Reshaping a nanobody against the potassium binding protein Kbp

A lone phenylalanine sits on a strand of the bacterial potassium binding protein Kbp, in a site that also takes in a helix, several loops and an exposed strand edge. Here a nanobody directed at that site is altered step by step, with each variant compared against the running best. Every structure and every effect on binding is computed, not measured.

The target sequence is: MKGLGLSIDGLSVSYNSQTDLATVRGQVQSQADKEKIVLAIGNVDHVAQVDDQMTVATPEPESKFYTVKSGDNLSKISKEYYGDPNQYNKIFEANRPLLKNADDIFPGQVLRIPA

The starting nanobody is: QVQLVESGGGSVQAGGSLRLSCAASGSTYSINAMAWFRQAPGKGREGVAVIGVLTYYADAVKGRFTISQDNAKNTLYLQMNSLKPEDTAMYYCAASRLYFFKSLKIKESNVNYWGQGTQVTVSS

Modelled complex:
């Protein structure tokens, strides 16, 4: 059984190649940083699952993650999550600089949906 | 604690459709994936579909079942079309704290919360 460890800025990441599970522990300063780290780890080849055991120094509402589907735009996603298509800019701002334009989203792309 | 309550089970003729629902309540802020499992008589409980960062289906149900979620209502759905007698099982709603990013082999050990189950019976 193989586990790989990696330390970044006081964070510990381990990976179990039999389950394709990455586990991340430690403290980050903001909820946004925590979520970016989860996305970064989850997008690594062979990582299928992420166990997020990080704590946040300044508690904040959690975002949800959403994988863009064919035919989506930020307004439709905003309506699904907030009940209001006009809150799409909140999603756009939460995903800068990954998103440069609110209209430029693509199927398979993973976005943070802030509370 | 998270509570999961399934509904929508029942009896249907082969070729028919059913839609299962699962209402989630309680401390749902830590739930990062939801899934349907099923258990046929005399068999182990197996994963059917998972919705999280990505969506995954067991091979036996691909193209016939659709998992979906309405986050505004905290409700998980399973639309089951073209039902076969081998789909007869107790269907369980499941929730997990894990993020599921890739093709998924969901196991019972990945699940943090279970529903009570709803029976689906498909007769020929």
């Amino acid at each position: 059984m193989k586990g790989l460890g990696l330390s970044i800025d006081g964070l510990s990441v381990s990976y179990n190649s039999q389950t394709d599970l990455a586990t991340v522990r430690g403290q980050v300063q903001s909820q946004a940083d925590k979520e970016k780290i989860v996305l970064a780890i989850g997008n690594v080849d062979h990582v299928a699952q992420v166990d997020d055991q990080m704590t946040v120094a300044t508690p904040e509402p959690e975002s949800k993650f959403y994988t863009v589907k064919s035919g989506d735009n930020l307004s439709k996603i905003s309506k699904e999550y907030y009940g209001d298509p006009n809150q799409y800019n909140k999603i756009f701002e939460a995903n800068r600089p990954l998103l440069k334009n609110a209209d430029d989203i693509f199927p398979g792309q993973v976005l943070r949906i802030p509370a | 604690q998270v509570q999961l309550v399934e509904s929508g089970g029942g009896s249907v003729q082969a070729g028919g459709s059913l839609r299962l629902s699962c209402a989630a309540s309680g401390s749902t802020y830590s739930i990062n994936a939801m899934a349907w499992f099923r258990q046929a008589p005399g068999k182990g409980r197996e994963g059917v579909a998972v919705i999280g960062v990505l969506t995954y289906y067991a091979d036996a149900v691909k193209g016939r079942f659709t998992i979906s979620q309405d986050n505004a209502k905290n409700t998980l759905y399973l639309q089951m079309n073209s039902l076969k007698p081998e789909d007869t099982a107790m269907y369980y709603c499941a929730a997990s704290r894990l993020y599921f990013f890739k093709s998924l082999k969901i196991k019972e050990s990945n699940v943090n919360y279970w529903g009570q189950g709803t029976q689906v019976t498909v007769s020929s």

Residues are numbered sequentially along each chain, not by an antibody scheme. At the start, the binder's CDR3 loop lies along the target's Ala48 to Asp52 stretch, while CDR2 rests on the target's Phe65, Thr67 and Val110. All substitutions are in the binder.

Step 1. Leu98Met+Tyr99Lys+Ser103Gly alters CDR3. Leu98 rests on the target's Asp51 and Ser103 grazes its Ala48, while Tyr99 contacts its Val38, Val50, Asp52 and Phe65 and pairs backbones with Val50. Engineered into the starting design, these substitutions are predicted to loosen binding, and they are dropped. No reliable pose emerges. Putting a charged lysine on a largely hydrophobic patch is a plausible cause, though the other changes may contribute.

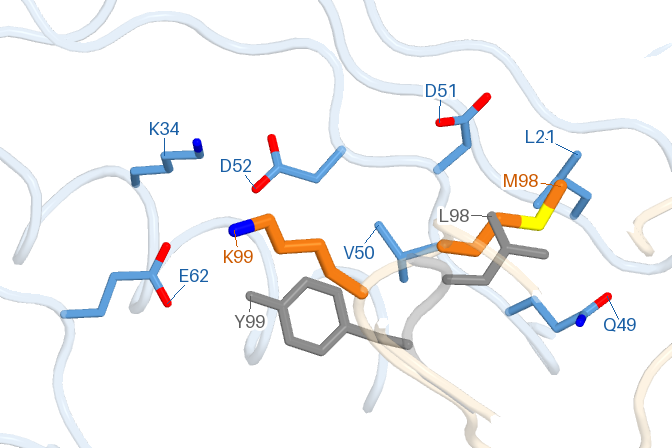
Tyr99Lys and Leu98Met near the target's Leu21, Val50, Asp51 and Asp52, with old side chains gray, new ones orange and target residues blue. Each close-up shows one of several predicted models, with close polar atoms joined by dashes; the text follows the consensus of the predictions, so the two can differ.

Step 2. Ser103Arg alone replaces the serine that grazes the target's Ala48. Carrying it, the binder is expected to attach about as firmly, so the starting design stays. The arginine forms a salt bridge with the target's Asp20. An exposed ion pair may gain little more than it costs to shed water and restrain a long side chain.

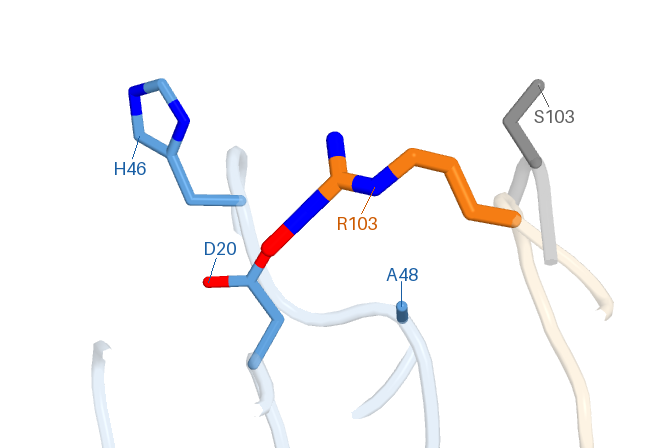
Ser103Arg with the target's Asp20, His46 and Ala48.

Step 3. Asn110Gln lengthens a CDR3 residue that only brushes the target's Gln49. The prediction flags this variant as tighter, and it becomes the running best. Gln110 hydrogen-bonds to Gln49, suggesting that the extra methylene brings the amide within reach of a partner.

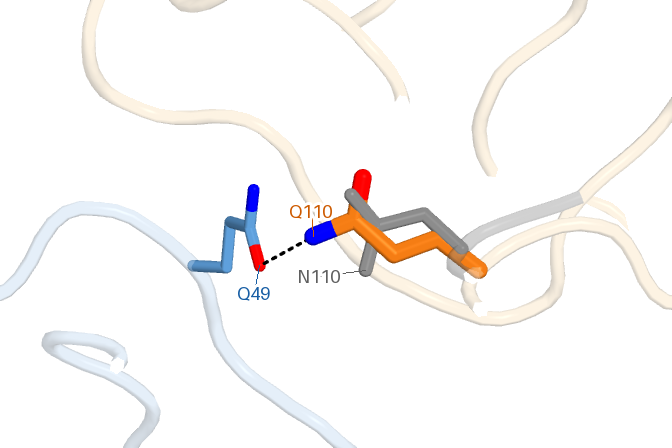
Asn110Gln beside the target's Gln49.

Step 4. Val53Ile+Arg97Leu+Phe101Tyr spans CDR2 and CDR3. Val53 lies against the target's Phe65 and Val110 and bonds through its backbone to Thr67; Arg97 has no lasting contact. Phe101 nestles among the target's Val38, Leu39, Gly42 and Val50 and pairs backbones with Ala48. With these substitutions, the binder is expected to bind much less tightly, and they are discarded. The complex has no dependable pose. Tyrosine's hydroxyl may be unwelcome in that nonpolar pocket, but its effect is not isolated.

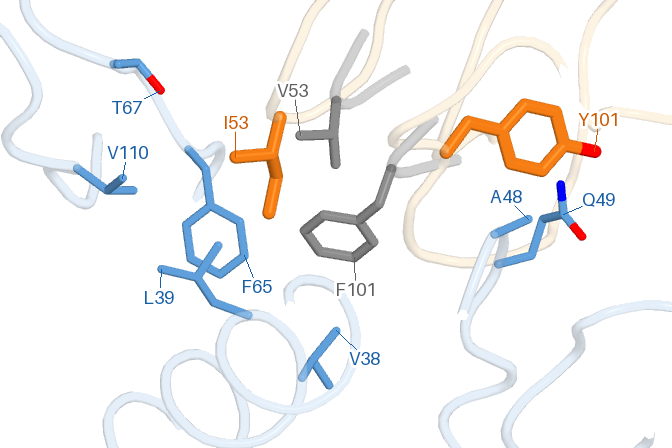
Phe101Tyr and Val53Ile with the target's Val38, Leu39, Phe65, Thr67 and Val110.

Step 5. Tyr99Leu+Phe101Pro+Lys102Arg changes both CDR3 aromatics that touch the target's Val38, plus Lys102, which hydrogen-bonds to the backbone of the target's Gly42 and Val47 and pairs backbones with Ala48. After these substitutions, the predicted affinity is far lower, so the running best stands. The binder finds no convincing placement. Proline lacks both an aromatic ring and a backbone NH, so it could spoil the packing and the strand pairing together.

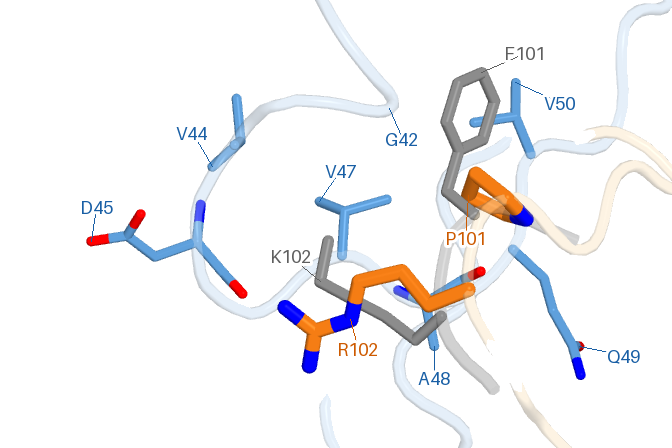
Lys102Arg and Phe101Pro, laid onto the earlier design's pose, near the target's Gly42, Val47, Ala48 and Val50.

Step 6. Gly52Lys+Tyr99Gln+Lys102Pro replaces a CDR2 glycine that skims the target's Phe65, along with the tyrosine and lysine paired to its Val50 and Ala48. For the modelled complex, this is a strongly affinity-reducing change, and it is rejected. No trustworthy pose is found. Crowding at position 52, a more polar position 99 and the loss of Lys102's hydrogen bonds could each be responsible.

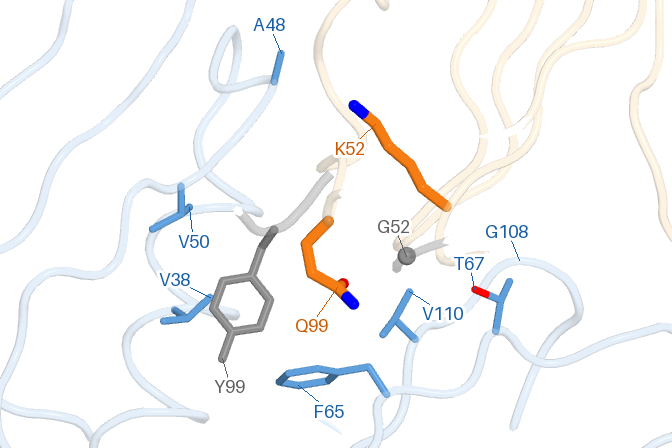
Tyr99Gln and Gly52Lys with the target's Val38, Val50, Phe65 and Val110.

Step 7. Ser103Arg returns, now alongside Gln110, in a design where Ser103 has no persistent contact. Engineered into the running best, it leaves predicted binding about the same and is not kept. This time the arginine finds no steady partner either, which suggests that the earlier salt bridge is easily given up.

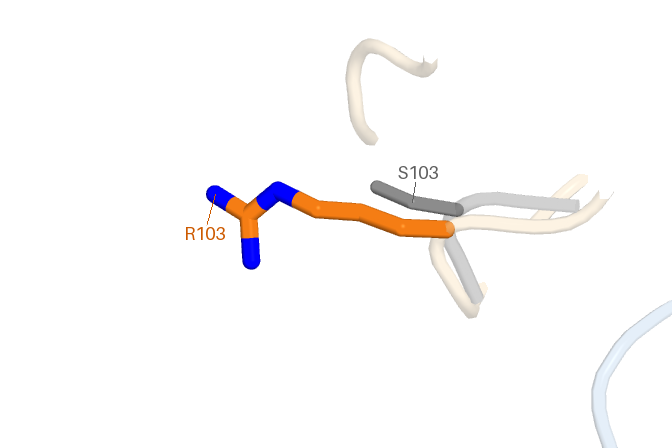
Ser103Arg, with no target residue close enough to be drawn.

Step 8. Tyr29Phe+Leu54Ile+Tyr99Leu touches every CDR. Tyr29 rests on the target's Glu62, Leu54 on its Thr67, and Tyr99 on its Val38, Asp52 and Phe65. Carrying these substitutions, the binder is predicted to attach less firmly, and they are set aside. Phe29 and Ile54 only graze their partners. Leu99 keeps the backbone pairing and contacts Val38, Val50 and Phe65, but no longer reaches Asp52. Thinner packing in several places may add up to the loss.

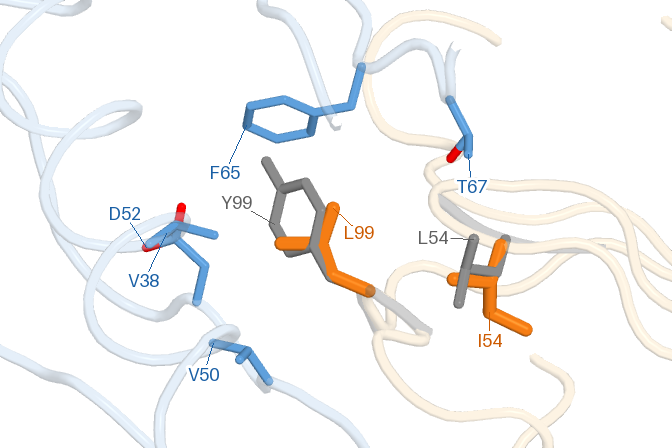
Tyr99Leu and Leu54Ile with the target's Val38, Val50, Asp52, Phe65 and Thr67.

Step 9. Leu54Arg+Tyr99Leu+Lys107Leu changes the leucine on the target's Thr67, the tyrosine paired with its Val50, and a CDR3 lysine with no stable contact. The prediction marks this variant as far looser, leaving the running best in place. There is no reliable pose to explain the result. Tyr99Leu is shared with steps 5 and 8, which casts suspicion on it without proving its role.

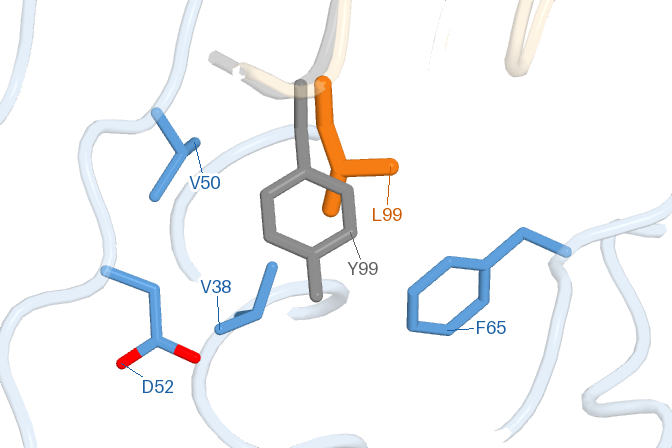
Tyr99Leu with the target's Val38, Val50, Asp52 and Phe65.

Step 10. Ile31His replaces a CDR1 residue that makes no steady contact with the target. With it, the binder is expected to bind more tightly, and this becomes the running best. His31 merely brushes the target's Lys64. Elsewhere, the binder's Arg97 gains a salt bridge to the target's Asp51, while Lys102 loses its bond to Gly42. The histidine's own contact hardly explains the gain, so the effect may be indirect.

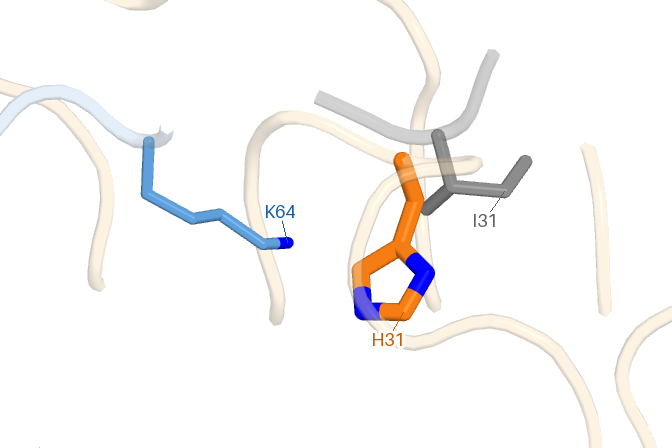
Ile31His near the target's Lys64.

Step 11. Val53Phe+Leu54Arg+Ser103Arg replaces the valine on the target's Phe65 and Val110, and two residues that currently lack steady contacts. After these substitutions, the computed affinity is higher, and all are carried forward. Phe53 keeps the valine's partners, though the binder's Tyr99 leaves Phe65. Arg54 lies against the target's Thr67 and Gly108, hydrogen-bonding to the latter's backbone. Arg103 forms a salt bridge with the target's Asp20, rests on Ala48 and hydrogen-bonds to Thr19 and Gln49. Fuller packing and longer polar reach may both help, but neither arginine can claim the credit: Arg103 is neutral alone in steps 2 and 7, and Arg54 is part of step 9's loss.

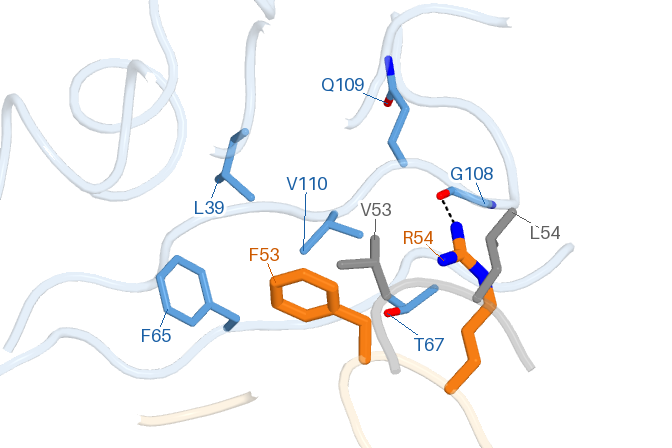
Val53Phe and Leu54Arg with the target's Phe65, Thr67, Gly108 and Val110.

Step 12. Tyr29Lys+Ser96Thr+Phe100Ile changes the tyrosine on the target's Glu62, a serine with no lasting contact, and the phenylalanine on the target's Gln49. For the modelled complex, this is an affinity-enhancing change, giving a new running best. Lys29 and Thr96 have no steady partners, and Ile100 stays on Gln49. The binder's Leu98 now reaches the target's Leu21, Arg103 bonds to the backbone of His46, and Lys105 meets Thr19. A smaller, β-branched residue at position 100 may let the loop settle better along the strand.

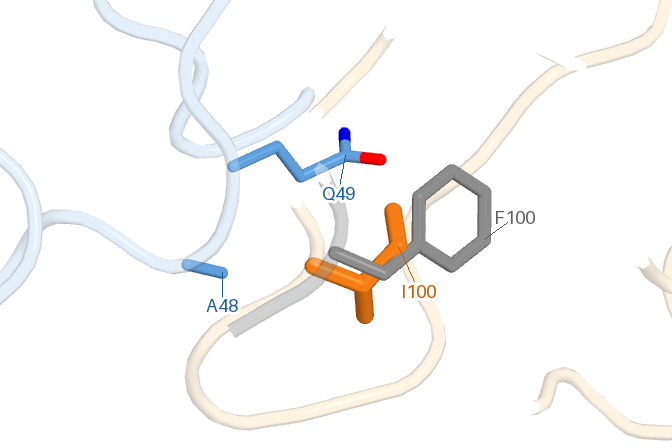
Phe100Ile with the target's Ala48 and Gln49.

Step 13. Leu98Asn puts an amide where leucine contacts the target's Leu21, Gln49 and Asp51. Engineered into the running best, it roughly preserves predicted binding and is not adopted. Asn98 gives up Leu21, stays on Asp51 and hydrogen-bonds to Gln49. The binder's Arg97 and Gln110 gain bonds to the target's Asp52 backbone and Gln49, respectively, while Lys105 and Ile106 each lose a contact with Gln49. These exchanges appear to cancel.

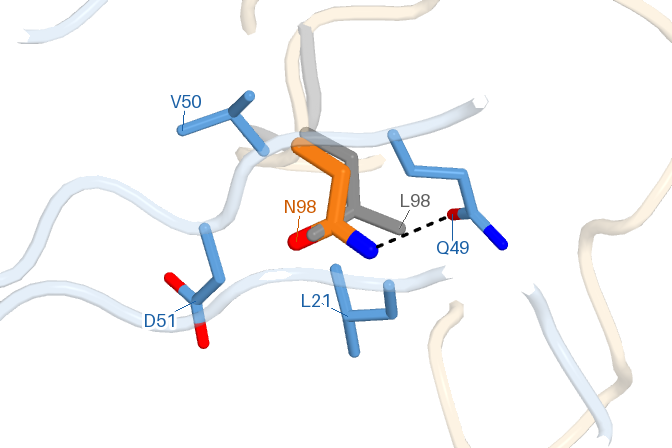
Leu98Asn with the target's Leu21, Gln49, Val50 and Asp51.

Step 14. Arg97His+Tyr99Leu+Ile106Ser replaces an arginine currently without a steady partner, the tyrosine on the target's Val38 and Asp52, and an isoleucine whose backbone bonds to the target's Gln49. Carrying them, the binder is predicted to attach far less firmly, so they are dropped. His97 grazes Val50, Leu99 keeps its backbone pairing but misses Asp52, and Ser106 hydrogen-bonds to Gln49. The binder's Leu98 and Lys105 lose contacts with Gln49, and Lys107 leaves the target's Thr19, suggesting a less well seated loop.

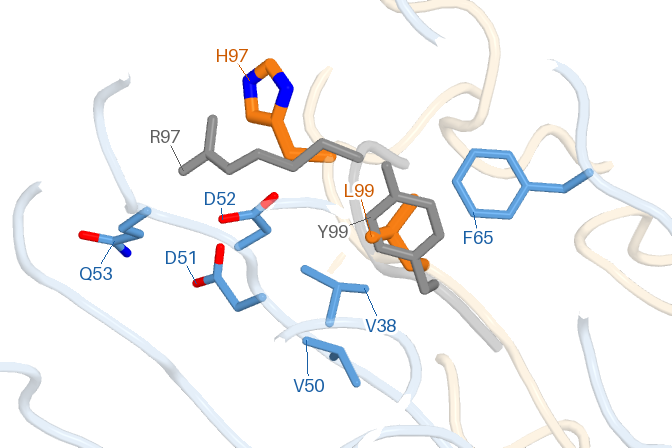
Tyr99Leu and Arg97His with the target's Val38, Val50, Asp51 and Asp52.

Step 15. Ile100Leu+Phe101Ile+Lys102Gly rewrites the middle of CDR3. Ile100 rests on the target's Gln49, Phe101 fills the pocket beside its helix, and Lys102 bonds to the backbone of its Gly42, Val44 and Val47. The prediction flags this variant as much looser, and it is discarded. No credible pose remains. Losing both the ring and the lysine's amino group probably weakens neighbouring anchors, although their shares cannot be separated.

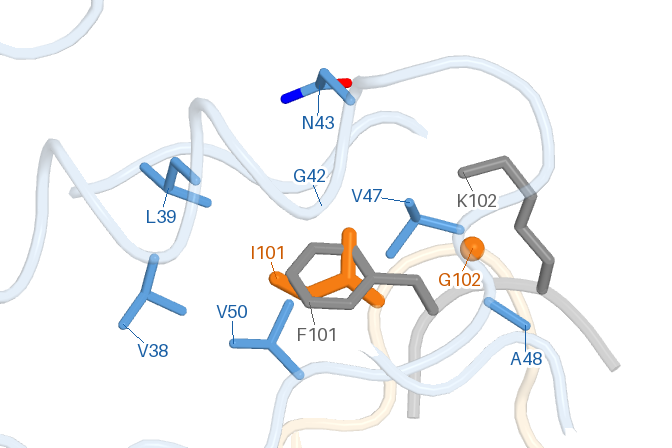
Phe101Ile and Lys102Gly with the target's Val38, Leu39, Gly42, Val47 and Val50.

Step 16. Ile100Phe restores the original residue against the target's Gln49. With it, the binder is expected to bind less tightly, so isoleucine stays. Phe100 still touches Gln49, but the contacts that Leu98, Arg103 and Lys105 gained in step 12 disappear. In CDR1, Ser30 gains hydrogen bonds to the target's Glu62, while Lys29 approaches the like-charged target Lys34. This single reversal supports a role for Ile100 in step 12's gain, probably through the seating of its neighbours.

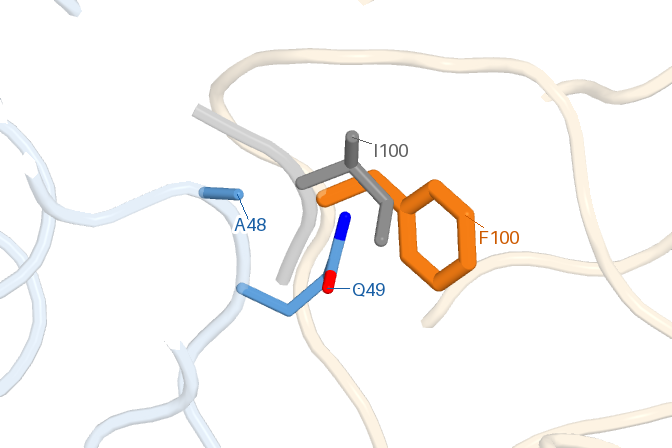
Ile100Phe with the target's Ala48 and Gln49.

Step 17. Phe53Val+Arg97Lys+Ile100Phe changes the ring on the target's Phe65 and Val110, the unpartnered arginine, and the isoleucine on the target's Gln49. After these substitutions, the predicted affinity is far lower, and none is kept. Val53 and Phe100 retain their positions' partners, and Lys97 has none. The binder's Tyr99 regains Phe65, but Leu98 leaves the target's Leu21 and Gln49, and Arg103 releases His46. The loss exceeds that of Ile100Phe alone, implying an added cost at position 53, position 97 or both.

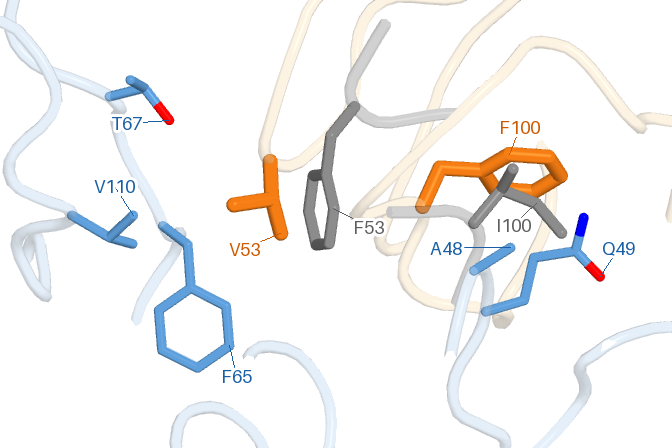
Phe53Val and Ile100Phe with the target's Gln49, Phe65, Thr67 and Val110.

Step 18. Lys105Asp reverses the charge of a CDR3 residue that lies against the target's Thr19, Asp20 and Gln49, forming a salt bridge with Asp20. For the modelled complex, this is a strongly affinity-reducing change, and it is rejected. Asp105 keeps only a backbone bond to Gln49. The binder's Leu98 loses Leu21 and Gln49 and Arg103 loses His46, despite new packing by Lys102 and Arg103. A short acidic side chain probably both forfeits the lysine's contacts and repels Asp20.

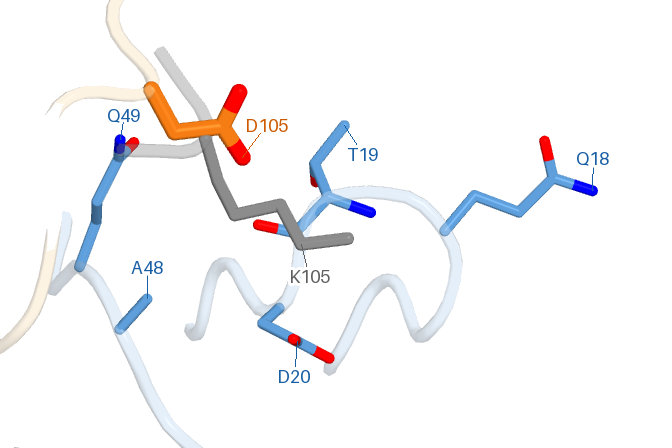
Lys105Asp with the target's Thr19, Asp20 and Gln49.

The best design overall comes from step 12 and carries Tyr29Lys+Ile31His+Val53Phe+Leu54Arg+Ser96Thr+Phe100Ile+Ser103Arg+Asn110Gln. It is predicted to bind far better than the start, with a confidently modelled interface.

Its sequence is: QVQLVESGGGSVQAGGSLRLSCAASGSTKSHNAMAWFRQAPGKGREGVAVIGFRTYYADAVKGRFTISQDNAKNTLYLQMNSLKPEDTAMYYCAATRLYIFKRLKIKESQVNYWGQGTQVTVSS

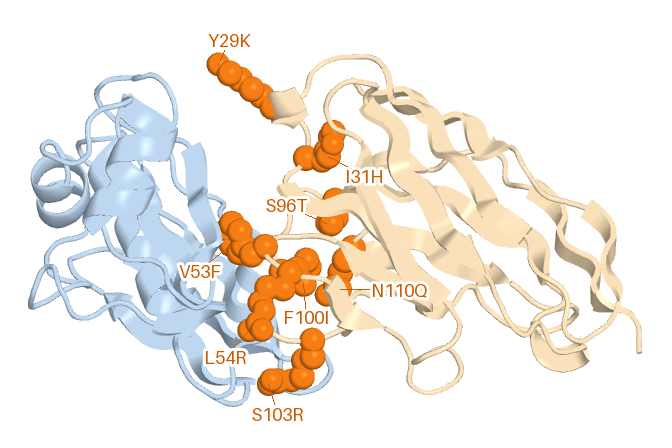
The whole final complex, with the target pale blue, the binder pale orange and side chains that differ from the start as orange spheres.

The predictions favor a CDR3 that pairs backbones with the target's Ala48 and Val50 through binder positions 99, 101 and 102. They favor keeping Tyr99 on the target's Val38 and Asp52, Phe101 in the nonpolar pocket of Val38, Leu39, Gly42 and Val50, and Lys102 against the backbone of Gly42, Val44 and Val47. Every variant altering these binder residues fares worse, though none changes one alone.

Single substitutions give firmer evidence. The models prefer isoleucine to phenylalanine at binder position 100, and lysine to aspartate at 105, facing the target's Asp20. Gln110 and His31 each help when introduced, although neither holds a steady contact in the final complex. Position 98 accepts leucine or asparagine, and Arg103 adds little alone. In CDR2, the favored combination puts Phe53 on the target's Phe65 and Val110, with Arg54 along Thr67 and Gly108.

The predictions argue against negative charge near the target's Asp20, proline in the paired stretch, and smaller or more polar replacements for the binder's Tyr99 and Phe101.